# Antibody Variants Against a Cupin Domain-Containing Protein

The target is a cupin domain-containing protein from Sphingomonadales.

Target sequence: MARDVYDLETCPLHLGLGAQALVQPPFTGMEWYESYAARTAKDGAEGRLVTIHRFSESWDSWEMHPLGDEVVLCLSGAITLHQENADGSTSVVTLGPHEYAVNPPGTWHTADVAGEAAVLFITAGAGTEHRPRKAAEA

Starting antibody Fv, with heavy chain (HC) and light chain (LC) each numbered sequentially: VH: QVQLVQSGAEVKKPGSSVKVSCKASGYTFSLKFLHWVRQAPGQGLEWMGIIFPRLDWTYYNQRFKGRVTITADESTSTAYMELSSLRSEDTAVYYCARLDINYYKETYWGQGTLVTVSS VL: DIVMTQTPLSLSVTPGQPASISCRSSQSLALARLGNLLHWYLQKPGQSPQLLIYKVSNRASGVPDRFSGSGSGTDFTLKISRVEAEDVGVYYCMQDFQSPYTFGQGTKLEIK

Backbone model:
């Protein structure tokens, strides 16, 4: 009996309490996030969303995840991660294939991409905030 | 070659229901979103709803207030849109479409199905 | 619902001349990591719509480079640097930032 096969780049994976792995539909607009939060509410801050995003351009915003770590793992190409430290400085790291970094809770981060990159994220996304990025920040 | 082939034109009376089919080929039907969009004669496009067949995940335009039901049959690679309590303003061409802009950067549209609601 | 307002609603252009179509949304279409979720479609006479530009400025496969898009937030523009006969049809902007997904009213482009 064949098992269903999913492409993580299109179908995200929710890692839930009780060691569950629950396939999710591809992202849509804001309604996806509301629906996701509702159907995974029992997992609270401990749930993790596993995604692959492909980028051909640098990010135009900063993100911050207040309630847990985010793993950023480069699968192909290269991505340069900018992280705001507690002292107001910015750490800058460039990830090549199979390299990863962690965004700790409360860390504002953004990214630059030259060419194309495929990146895997493991995110505790409850309470995520965003803010605009200025073009000269790269 | 992705194809979306829809059922033929229909003439309906007010108050009845219509069910339009959309048979897909050339891709893995269950693992892509399928949208329904309509266009009244001489008018613009109106989004009706979406389905992800494998997970039976649906989301509807609330303007239809529960009159629309979108379903899929993975065994026949066919999606269906049913619109109930038809009114004359529901006269339109109904399209099924793959609008995978964020993931595949491409779209595919069915040929459209004219539904005419008249007494 | 997010209202998408296009201007002009019709446009008559001499071949070889530029054309510009504006689309304004009733709220920002920017979503983190995904950018601005604003797309442009062309519906040629007698055909189903086809994607021209996705996420503001990215040309879909097979779309000539005379088509370009720009804008952010709530104000977006589609430009055709040199209009050709095959560009005739109705142009729609569309947002998939928030359900229900909505289209602009359409801009009919004709050749003088």
């Amino acid at each position: 009996m064949a098992r269903d096969v999913y492409d993580l780049e299109t179908c995200p994976l929710h890692l839930g309490l009780g060691a569950q792995a629950l396939v999710q539909p591809p992202f849509t607009g804001m309604e996806w996030y509301e629906s996701y939060a509702a159907r995974t509410a029992k997992d609270g801050a401990e749930g993790r969303l596993v995604t692959i995003h492909r980028f051909s351009e640098s990010w135009d915003s900063w993100e911050m995840h207040p309630l847990g770590d985010e793993v950023v793992l480069c699968l192909s190409g290269a991505i340069t991660l900018h992280q705001e430290n507690a002292d107001g400085s910015t750490s800058v790291v460039t990830l090549g294939p199979h390299e990863y970094a962690v965004n700790p809770p409360g860390t504002w981060h953004t990214a630059d991409v030259a060419g194309e990159a495929a990146v895997l994220f493991i995110t505790a996304g409850a309470g995520t905030e965003h803010r605009p990025r200025k073009a000269a920040e790269a | 070659q992705v194809q979306l082939v829809q059922s033929g034109a229909e003439v309906k009376k007010p108050g009845s229901s219509v069910k339009v089919s959309c048979k897909a080929s050339g891709y893995t039907f269950s693992l892509k979103f399928l949208h329904w969009v309509r266009q009244a004669p001489g008018q613009g496009l109106e989004w009706m709803g979406i389905i992800f067949p494998r997970l039976d995940w649906t989301y509807y335009n609330q303007r239809f207030k529960g009159r629309v039901t979108i379903t899929a049959d993975e065994s026949t690679s066919t999606a269906y849109m049913e619109l109930s309590s038809l009114r004359s303003e529901d006269t339109a061409v109904y399209y099924c479409a793959r609008l995978d802009i964020n993931y595949y950067k491409e779209t595919y549209w069915g040929q459209g199905t004219l539904v005419t609601v008249s007494s | 619902d997010i209202v998408m307002t296009q201007t002009p609603l019709s446009l008559s252009v001499t071949p070889g001349q530029p054309a510009s179509i504006s689309c304004r949304s009733s709220q920002s279409l920017a979503l983190a990591r995904l950018g601005n979720l604003l797309h442009w479609y062309l519906q040629k006479p007698g055909q189903s719509p086809q994607l021209l530009i996705y996420k503001v400025s990215n040309r879909a496969s097979g779309v000539p480079d005379r088509f370009s898009g720009s804008g952010s937030g709530t104000d977006f523009t589609l430009k055709i640097s040199r209009v050709e006969a095959e560009d005739v049809g109705v142009y729609y902007c569309m947002q998939d930032f928030q359900s229900p997904y909505t289209f602009g009213q359409g801009t009919k482009l004709e050749i003088k």

Every complex described here is a model, and every binding outcome is a prediction rather than a measurement.

## The heavy-chain loops and CDR-L1

Which better describes the HC R54T+Y103F variant: a stronger predicted binder than the starting design, our first template, or a weaker one?

Result: A far weaker one. In the template, HC Arg54 in CDR-H2 forms a salt bridge with target Asp4. HC Tyr103 in CDR-H3 lies against target Glu9, Thr10, Pro26 and Phe27, and hydrogen-bonds to the Phe27 backbone. The variant cannot be placed reliably on the target, so we have no new contacts to inspect. Removing a charge and a hydroxyl may cost polar anchoring, but we cannot divide the blame. We keep the template.

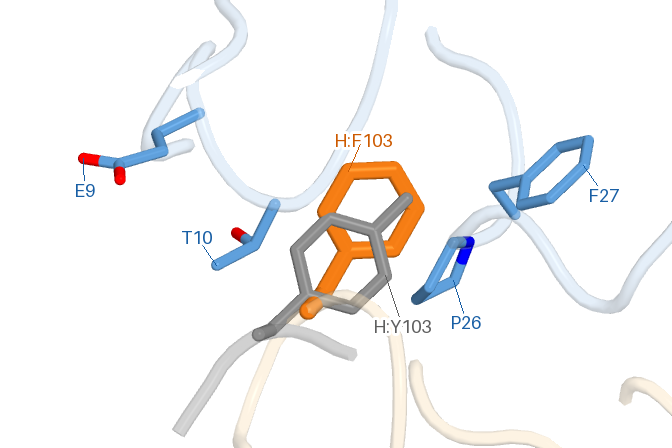
HC Y103F is shown with the old side chain in gray, the new one in orange, and target Glu9, Thr10, Pro26 and Phe27 in blue. In every panel, a dashed line is a polar contact in that particular model; some don't hold up in repeat predictions, and the text doesn't count them.

How is predicted binding affected by HC Y103N + LC A32G?

Result: Positively, and by a large margin. HC Asn103 leaves the tyrosine's patch and rests against target Arg54. In CDR-L1, LC Ala32 sits against target Glu63 and His130, whereas glycine only grazes that area. Elsewhere, HC Leu31 reaches target Val5, HC Lys32 pairs with target Asp7, and HC Ile101 meets target Phe27. The smaller residues may let the loops settle differently, though neither can be credited alone. This variant becomes the template.

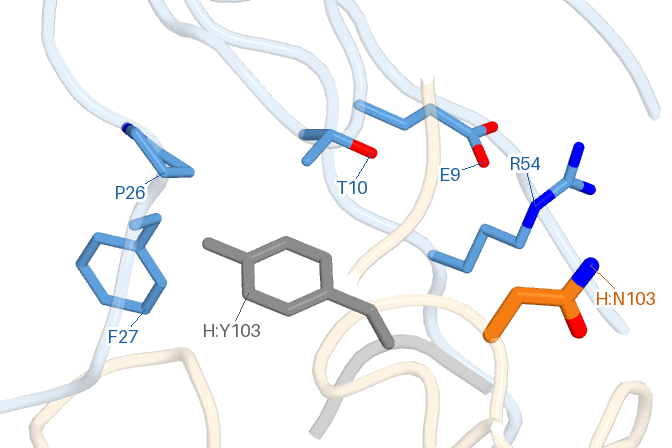
HC Y103N is shown with target Glu9, Thr10, Pro26, Phe27 and Arg54.

Does the LC R33W variant gain or lose predicted affinity for the target?

Result: It loses a great deal. LC Arg33 in CDR-L1 lies against target Phe55, Trp59 and Phe121, forms salt bridges with Glu63 and Glu70, and makes a backbone hydrogen bond to Glu63. Tryptophan finds aromatic company in target His53, Phe55 and Trp59, but has no charge to offer the acids. The heavy chain gains hydrogen bonds to target Asp7 and Glu9, yet loses the HC Lys32 salt bridge and the HC Ile101 contacts. This pocket appears to want a cation along with its packing. The template stays.

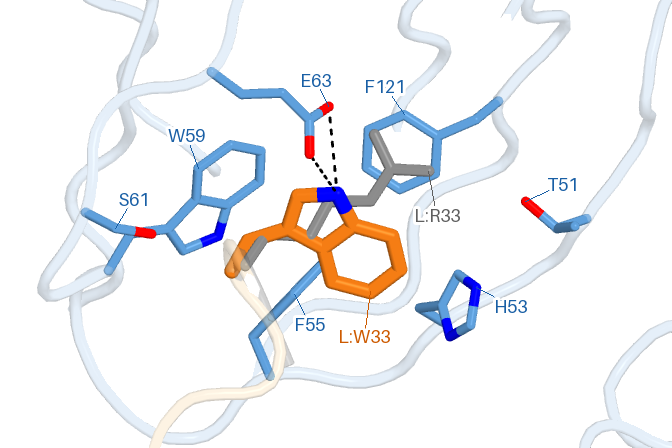
LC R33W is shown among target His53, Phe55, Trp59, Glu63 and Phe121.

Would you expect HC N102D + LC R33K to give the target a stronger partner than the template?

Result: No, the prediction is an equivalent one. LC Lys33 retains the aromatic neighbors and the salt bridge to target Glu63, though not the one to Glu70, which supports our reading that charge matters here. In CDR-H3, HC Asn102 hydrogen-bonds to target His53 and the Glu9 backbone. Aspartate gives up those bonds and puts a negative charge near target Asp7 and Glu9. The contacts do not explain why this costs so little. Neither mutation is kept.

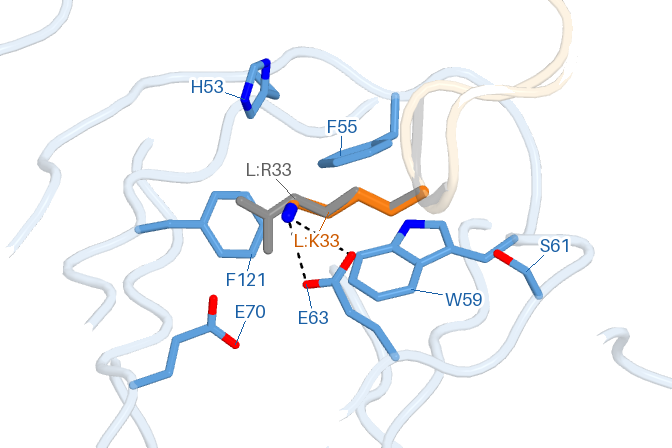
LC R33K is shown among target Phe55, Trp59, Glu63, Glu70 and Phe121.

## Around the target's N-terminal stretch and Pro26

Is the HC R54K variant modeled as a stronger binder than the template, or a weaker one?

Result: Neither; it binds about equivalently in the model. In this template, HC Arg54 leans on target Tyr6 and hydrogen-bonds to the Val5 backbone. Lysine keeps the Tyr6 contact and trades the hydrogen bond for a salt bridge with target Asp4. Either long, positive side chain seems to suit this stretch. We retain arginine.

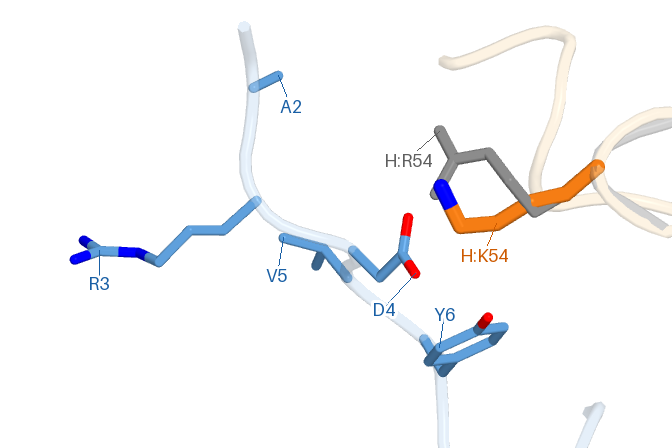
HC R54K is shown beside target Asp4, Val5 and Tyr6.

What does HC D100E do to predicted binding?

Result: Very little. HC Asp100 in CDR-H3 has no consistent contact with the target, and the longer glutamate only brushes target Thr10. The same charge with a little more reach apparently finds no useful partner, and the template is unchanged.

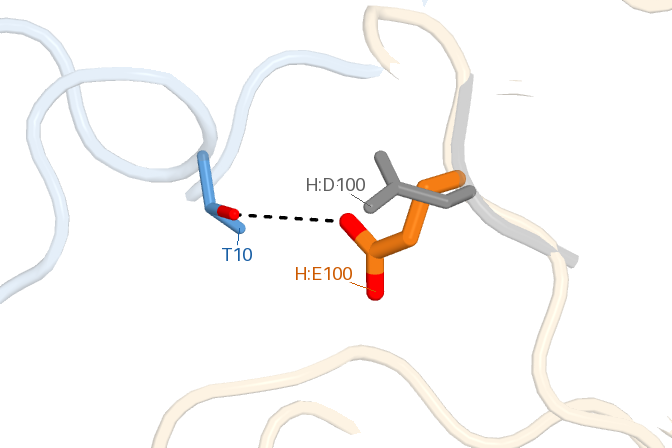
HC D100E is shown near target Thr10.

Can you tell whether HC F33Y + LC F97K gains or loses computed affinity?

Result: It loses affinity in the prediction. HC Phe33 in CDR-H1 touches target Thr10, Pro26, Phe27 and Thr28. Tyrosine adds a hydrogen bond to the Pro26 backbone but lets go of Thr10 and Phe27. In CDR-L3, LC Lys97 preserves the main-chain hydrogen bond with target Met30 but loses phenylalanine's nonpolar contact with that residue.

New contacts form elsewhere, with target Gln24, Glu31 and Ser35, while heavy-chain links to target Val5, Asp7 and Glu9 disappear. Added hydrogen bonds need not repay lost packing, although either mutation could be responsible here. Both are dropped.

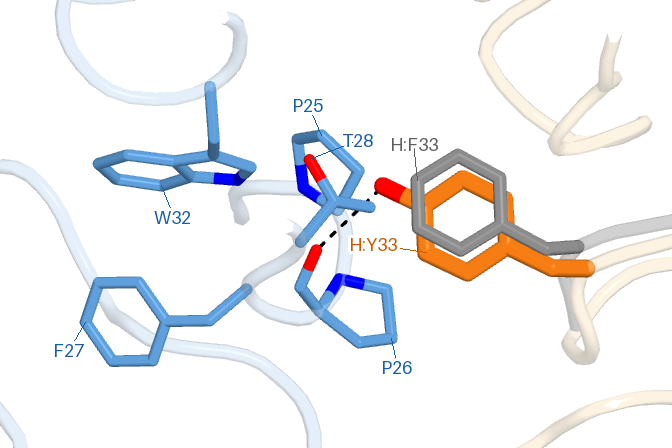
HC F33Y is shown with the old binder laid onto the new pose, near target Pro25, Pro26, Phe27, Thr28 and Trp32.

Does HC F33L give the target a stronger predicted partner than the template?

Result: Yes, a stronger partner. Leucine keeps the contact with target Pro26 while shedding the ring's other contacts, and HC Ile101 parts from target Thr28. Those losses do not explain an improvement. Perhaps a smaller aliphatic side chain fits more comfortably against the proline. HC Leu33 joins the template.

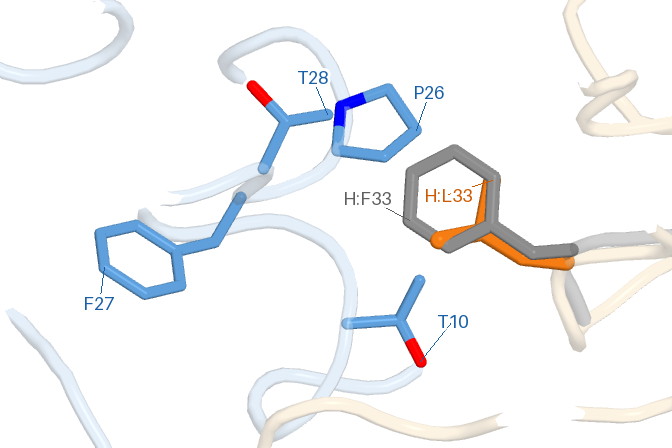
HC F33L is shown with target Thr10, Pro26, Phe27 and Thr28.

Which describes HC R54F + LC F97Y: a stronger predicted binder than this template, or a weaker one?

Result: A weaker one. HC Phe54 still lies against target Asp4 and Tyr6, but its ring cannot supply arginine's hydrogen bond to the Val5 backbone. Neighboring HC Leu55 also loses touch with target Tyr6. LC Tyr97 engages target Met30 just as phenylalanine does. Suspicion therefore falls on HC position 54, though the paired mutations cannot prove it. We keep neither.

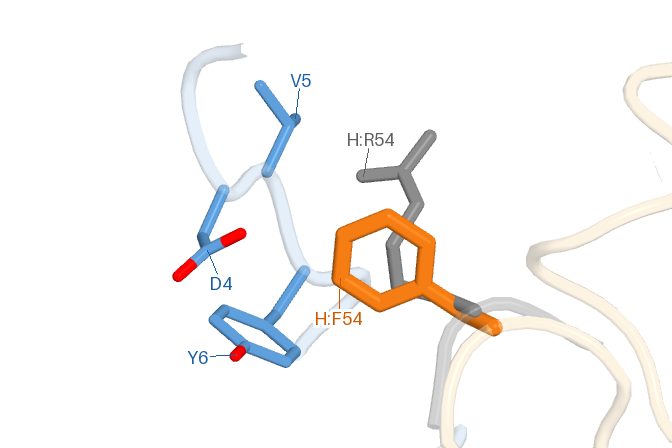
HC R54F is shown beside target Asp4, Val5 and Tyr6.

How is modeled binding affected by HC F52H?

Result: Positively. HC Phe52 in CDR-H2 contacts target Thr10, Cys11 and Pro26. Histidine retains Cys11 and Pro26, and HC Leu55 now reaches that proline too. A smaller, more polar ring may suit this partly polar surface while leaving its neighbor room to close in. HC His52 is carried forward.

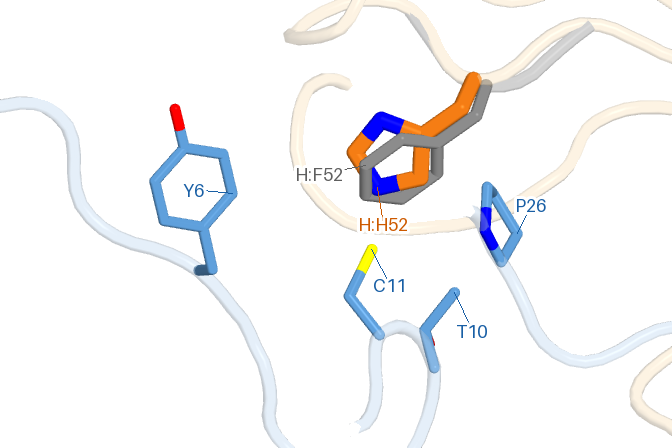
HC F52H is shown with target Tyr6, Thr10, Cys11 and Pro26.

## Along the target from Gln24 to Tyr33

Is HC W57M + LC L31Y predicted to gain or lose affinity?

Result: It is predicted to lose affinity. HC Trp57 in CDR-H2 spans target Pro25, Pro26 and Thr28, whereas methionine reaches only Pro25. In CDR-L1, replacing LC Leu31 with tyrosine preserves contact with target Met30 and Tyr33 but exchanges Gly29 for His130. LC Leu34 also loses target Phe27, while HC Tyr59 and HC Asn102 pick up target Thr28 and Ile52, respectively. Prolines stack well against broad aromatic faces, so losing tryptophan is a plausible cost, but the bulkier LC residue could matter too. The template stands.

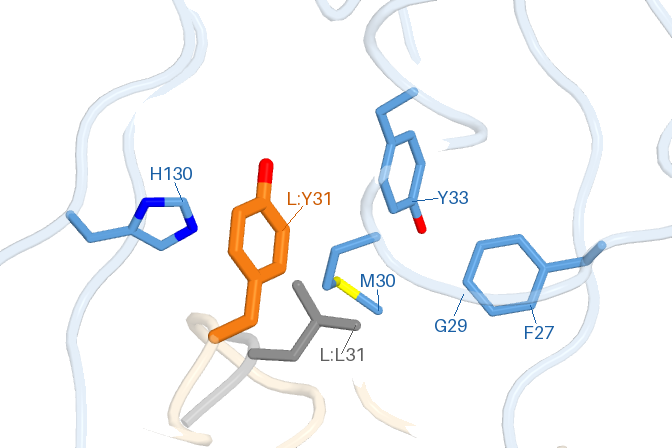
LC L31Y is shown among target Phe27, Gly29, Met30, Tyr33 and His130.

Could LC Q98N give the target a stronger partner in the model?

Result: No, an equivalent one. LC Gln98 in CDR-L3 only skims target Thr28, Met30 and Glu31. Asparagine settles against Glu31 and hydrogen-bonds to its backbone. Such a bond may simply replace one to water, leaving little net benefit. We keep glutamine.

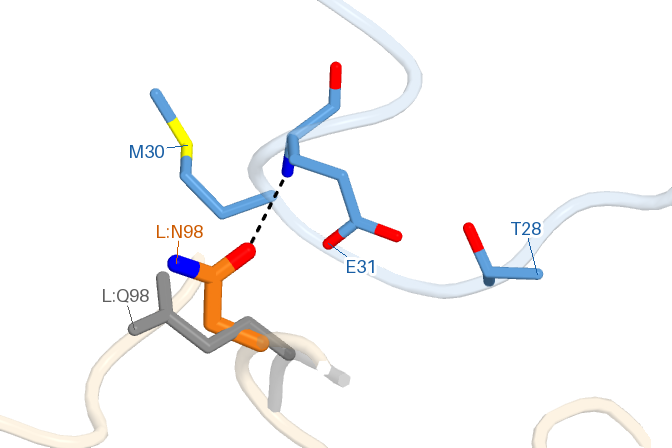
LC Q98N is shown near target Thr28, Met30 and Glu31.

Would you call LC S99K a stronger predicted binder than the template, or a weaker one?

Result: Neither; the two are about level. LC Ser99 in CDR-L3 already hydrogen-bonds to target Glu31. Lysine substitutes a salt bridge and adds a hydrogen bond to target Thr28. Meanwhile, HC Ile101 regains target Thr28 and HC Asn102 loses its bond to target His53. These exchanges, together with the cost of restraining a flexible lysine, may cancel out. Serine stays.

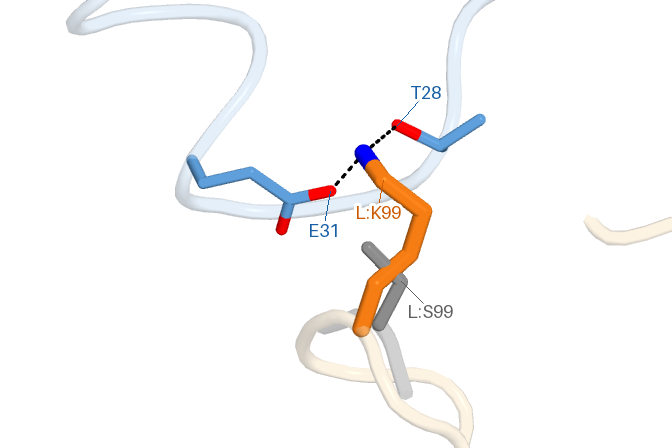
LC S99K is shown with target Thr28 and Glu31.

How is predicted binding affected by LC D96S?

Result: It isn't, really. At this CDR-L3 position, aspartate and serine both make only glancing contact with target Thr28 and Gly29. The negative charge seems to contribute little across the interface, and we leave the template as it is.

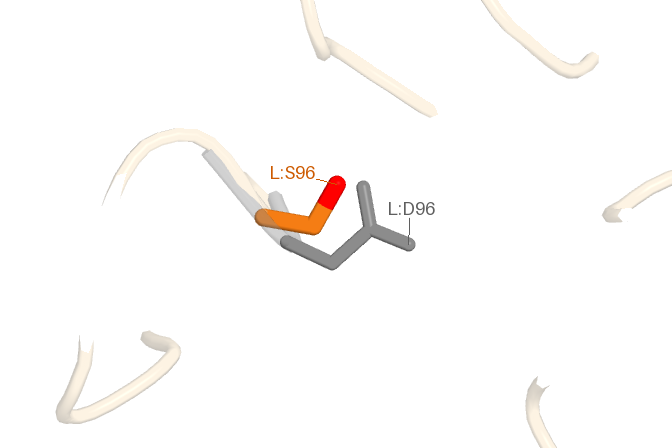
LC D96S is shown with no target residue close enough to be drawn.

Does HC L55Q + LC A30L gain or lose modeled affinity?

Result: Neither; it is essentially unchanged. HC Leu55 in CDR-H2 rests on target Tyr6 and Pro26. Glutamine keeps Tyr6 and exchanges the proline contact for a hydrogen bond to the target Gln24 backbone, possibly an even trade. LC position 30 in CDR-L1 makes no lasting contact as either alanine or leucine. Neither mutation is adopted.

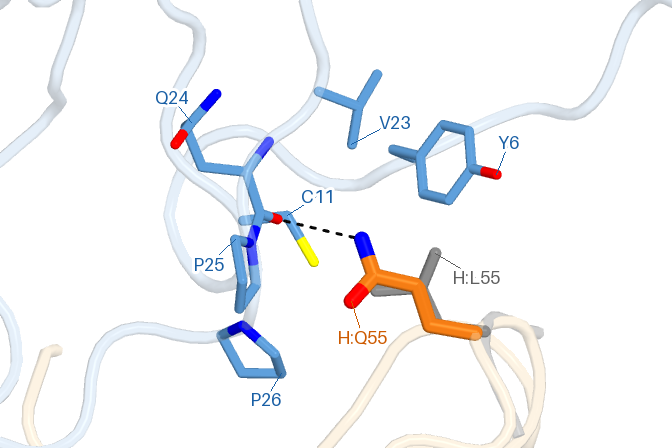
HC L55Q is shown with target Tyr6, Gln24, Pro25 and Pro26.

Should we expect LC Q98E to give the target a stronger partner than the template?

Result: No, the model gives an equivalent one. Like glutamine, glutamate stays at the fringe of target Thr28, Met30 and Glu31. An acid near Glu31 could be repelled, but the contact is probably too loose for that to matter. The template is retained.

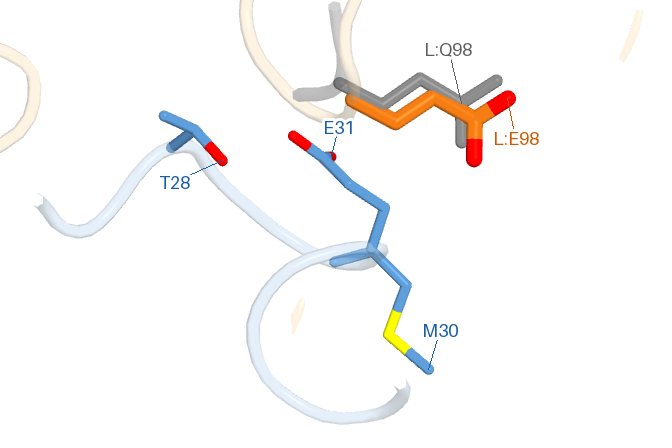
LC Q98E is shown near target Thr28, Met30 and Glu31.

## The interface as a whole

The best design of the series carries HC F33L+F52H+Y103N and LC A32G. It is predicted to bind far better than the starting design, and its interface is modeled with confidence.

Its sequence is: VH: QVQLVQSGAEVKKPGSSVKVSCKASGYTFSLKLLHWVRQAPGQGLEWMGIIHPRLDWTYYNQRFKGRVTITADESTSTAYMELSSLRSEDTAVYYCARLDINNYKETYWGQGTLVTVSS VL: DIVMTQTPLSLSVTPGQPASISCRSSQSLALGRLGNLLHWYLQKPGQSPQLLIYKVSNRASGVPDRFSGSGSGTDFTLKISRVEAEDVGVYYCMQDFQSPYTFGQGTKLEIK

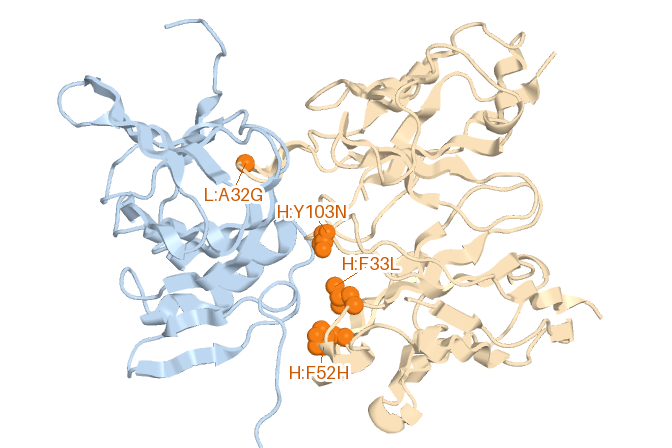
The whole final complex is shown with the target in pale blue, the binder in pale orange, and the side chains that differ from the start as orange spheres.

So what does this target want from a binder? On the light chain, the predictions favor a long cation at LC 33, arginine or apparently lysine, where target Phe55, Trp59 and Phe121 adjoin Glu63 and Glu70. Nonpolar LC Leu31 and LC Phe97 cover target Met30, with the latter also bonding backbone to backbone. LC 99 supplies a polar partner for target Glu31, and either serine or lysine serves. At another patch, LC Ser57 and LC Asn58 hydrogen-bond to target Glu57.

On the heavy chain, the predictions favor moderately sized side chains around target Pro26, namely leucine at HC 33 and histidine at HC 52, beside the broad ring of HC Trp57. They favor a positive hydrogen-bond donor at HC 54, facing target Asp4 and Val5, and they prefer HC Asn103 and LC Gly32 as a pair. HC Lys32 and HC Lys105 complement target Asp7 and Glu116, respectively.

The clearest thing to avoid is tryptophan in place of the cation at LC 33. With less certainty, because the mutations come in pairs, the predictions also disfavor an uncharged residue at HC 54, HC Tyr33 together with LC Lys97, and HC Met57 together with LC Tyr31. Peripheral changes at HC 100 and LC 30, 96 and 98 make little predicted difference, even when a new hydrogen bond appears.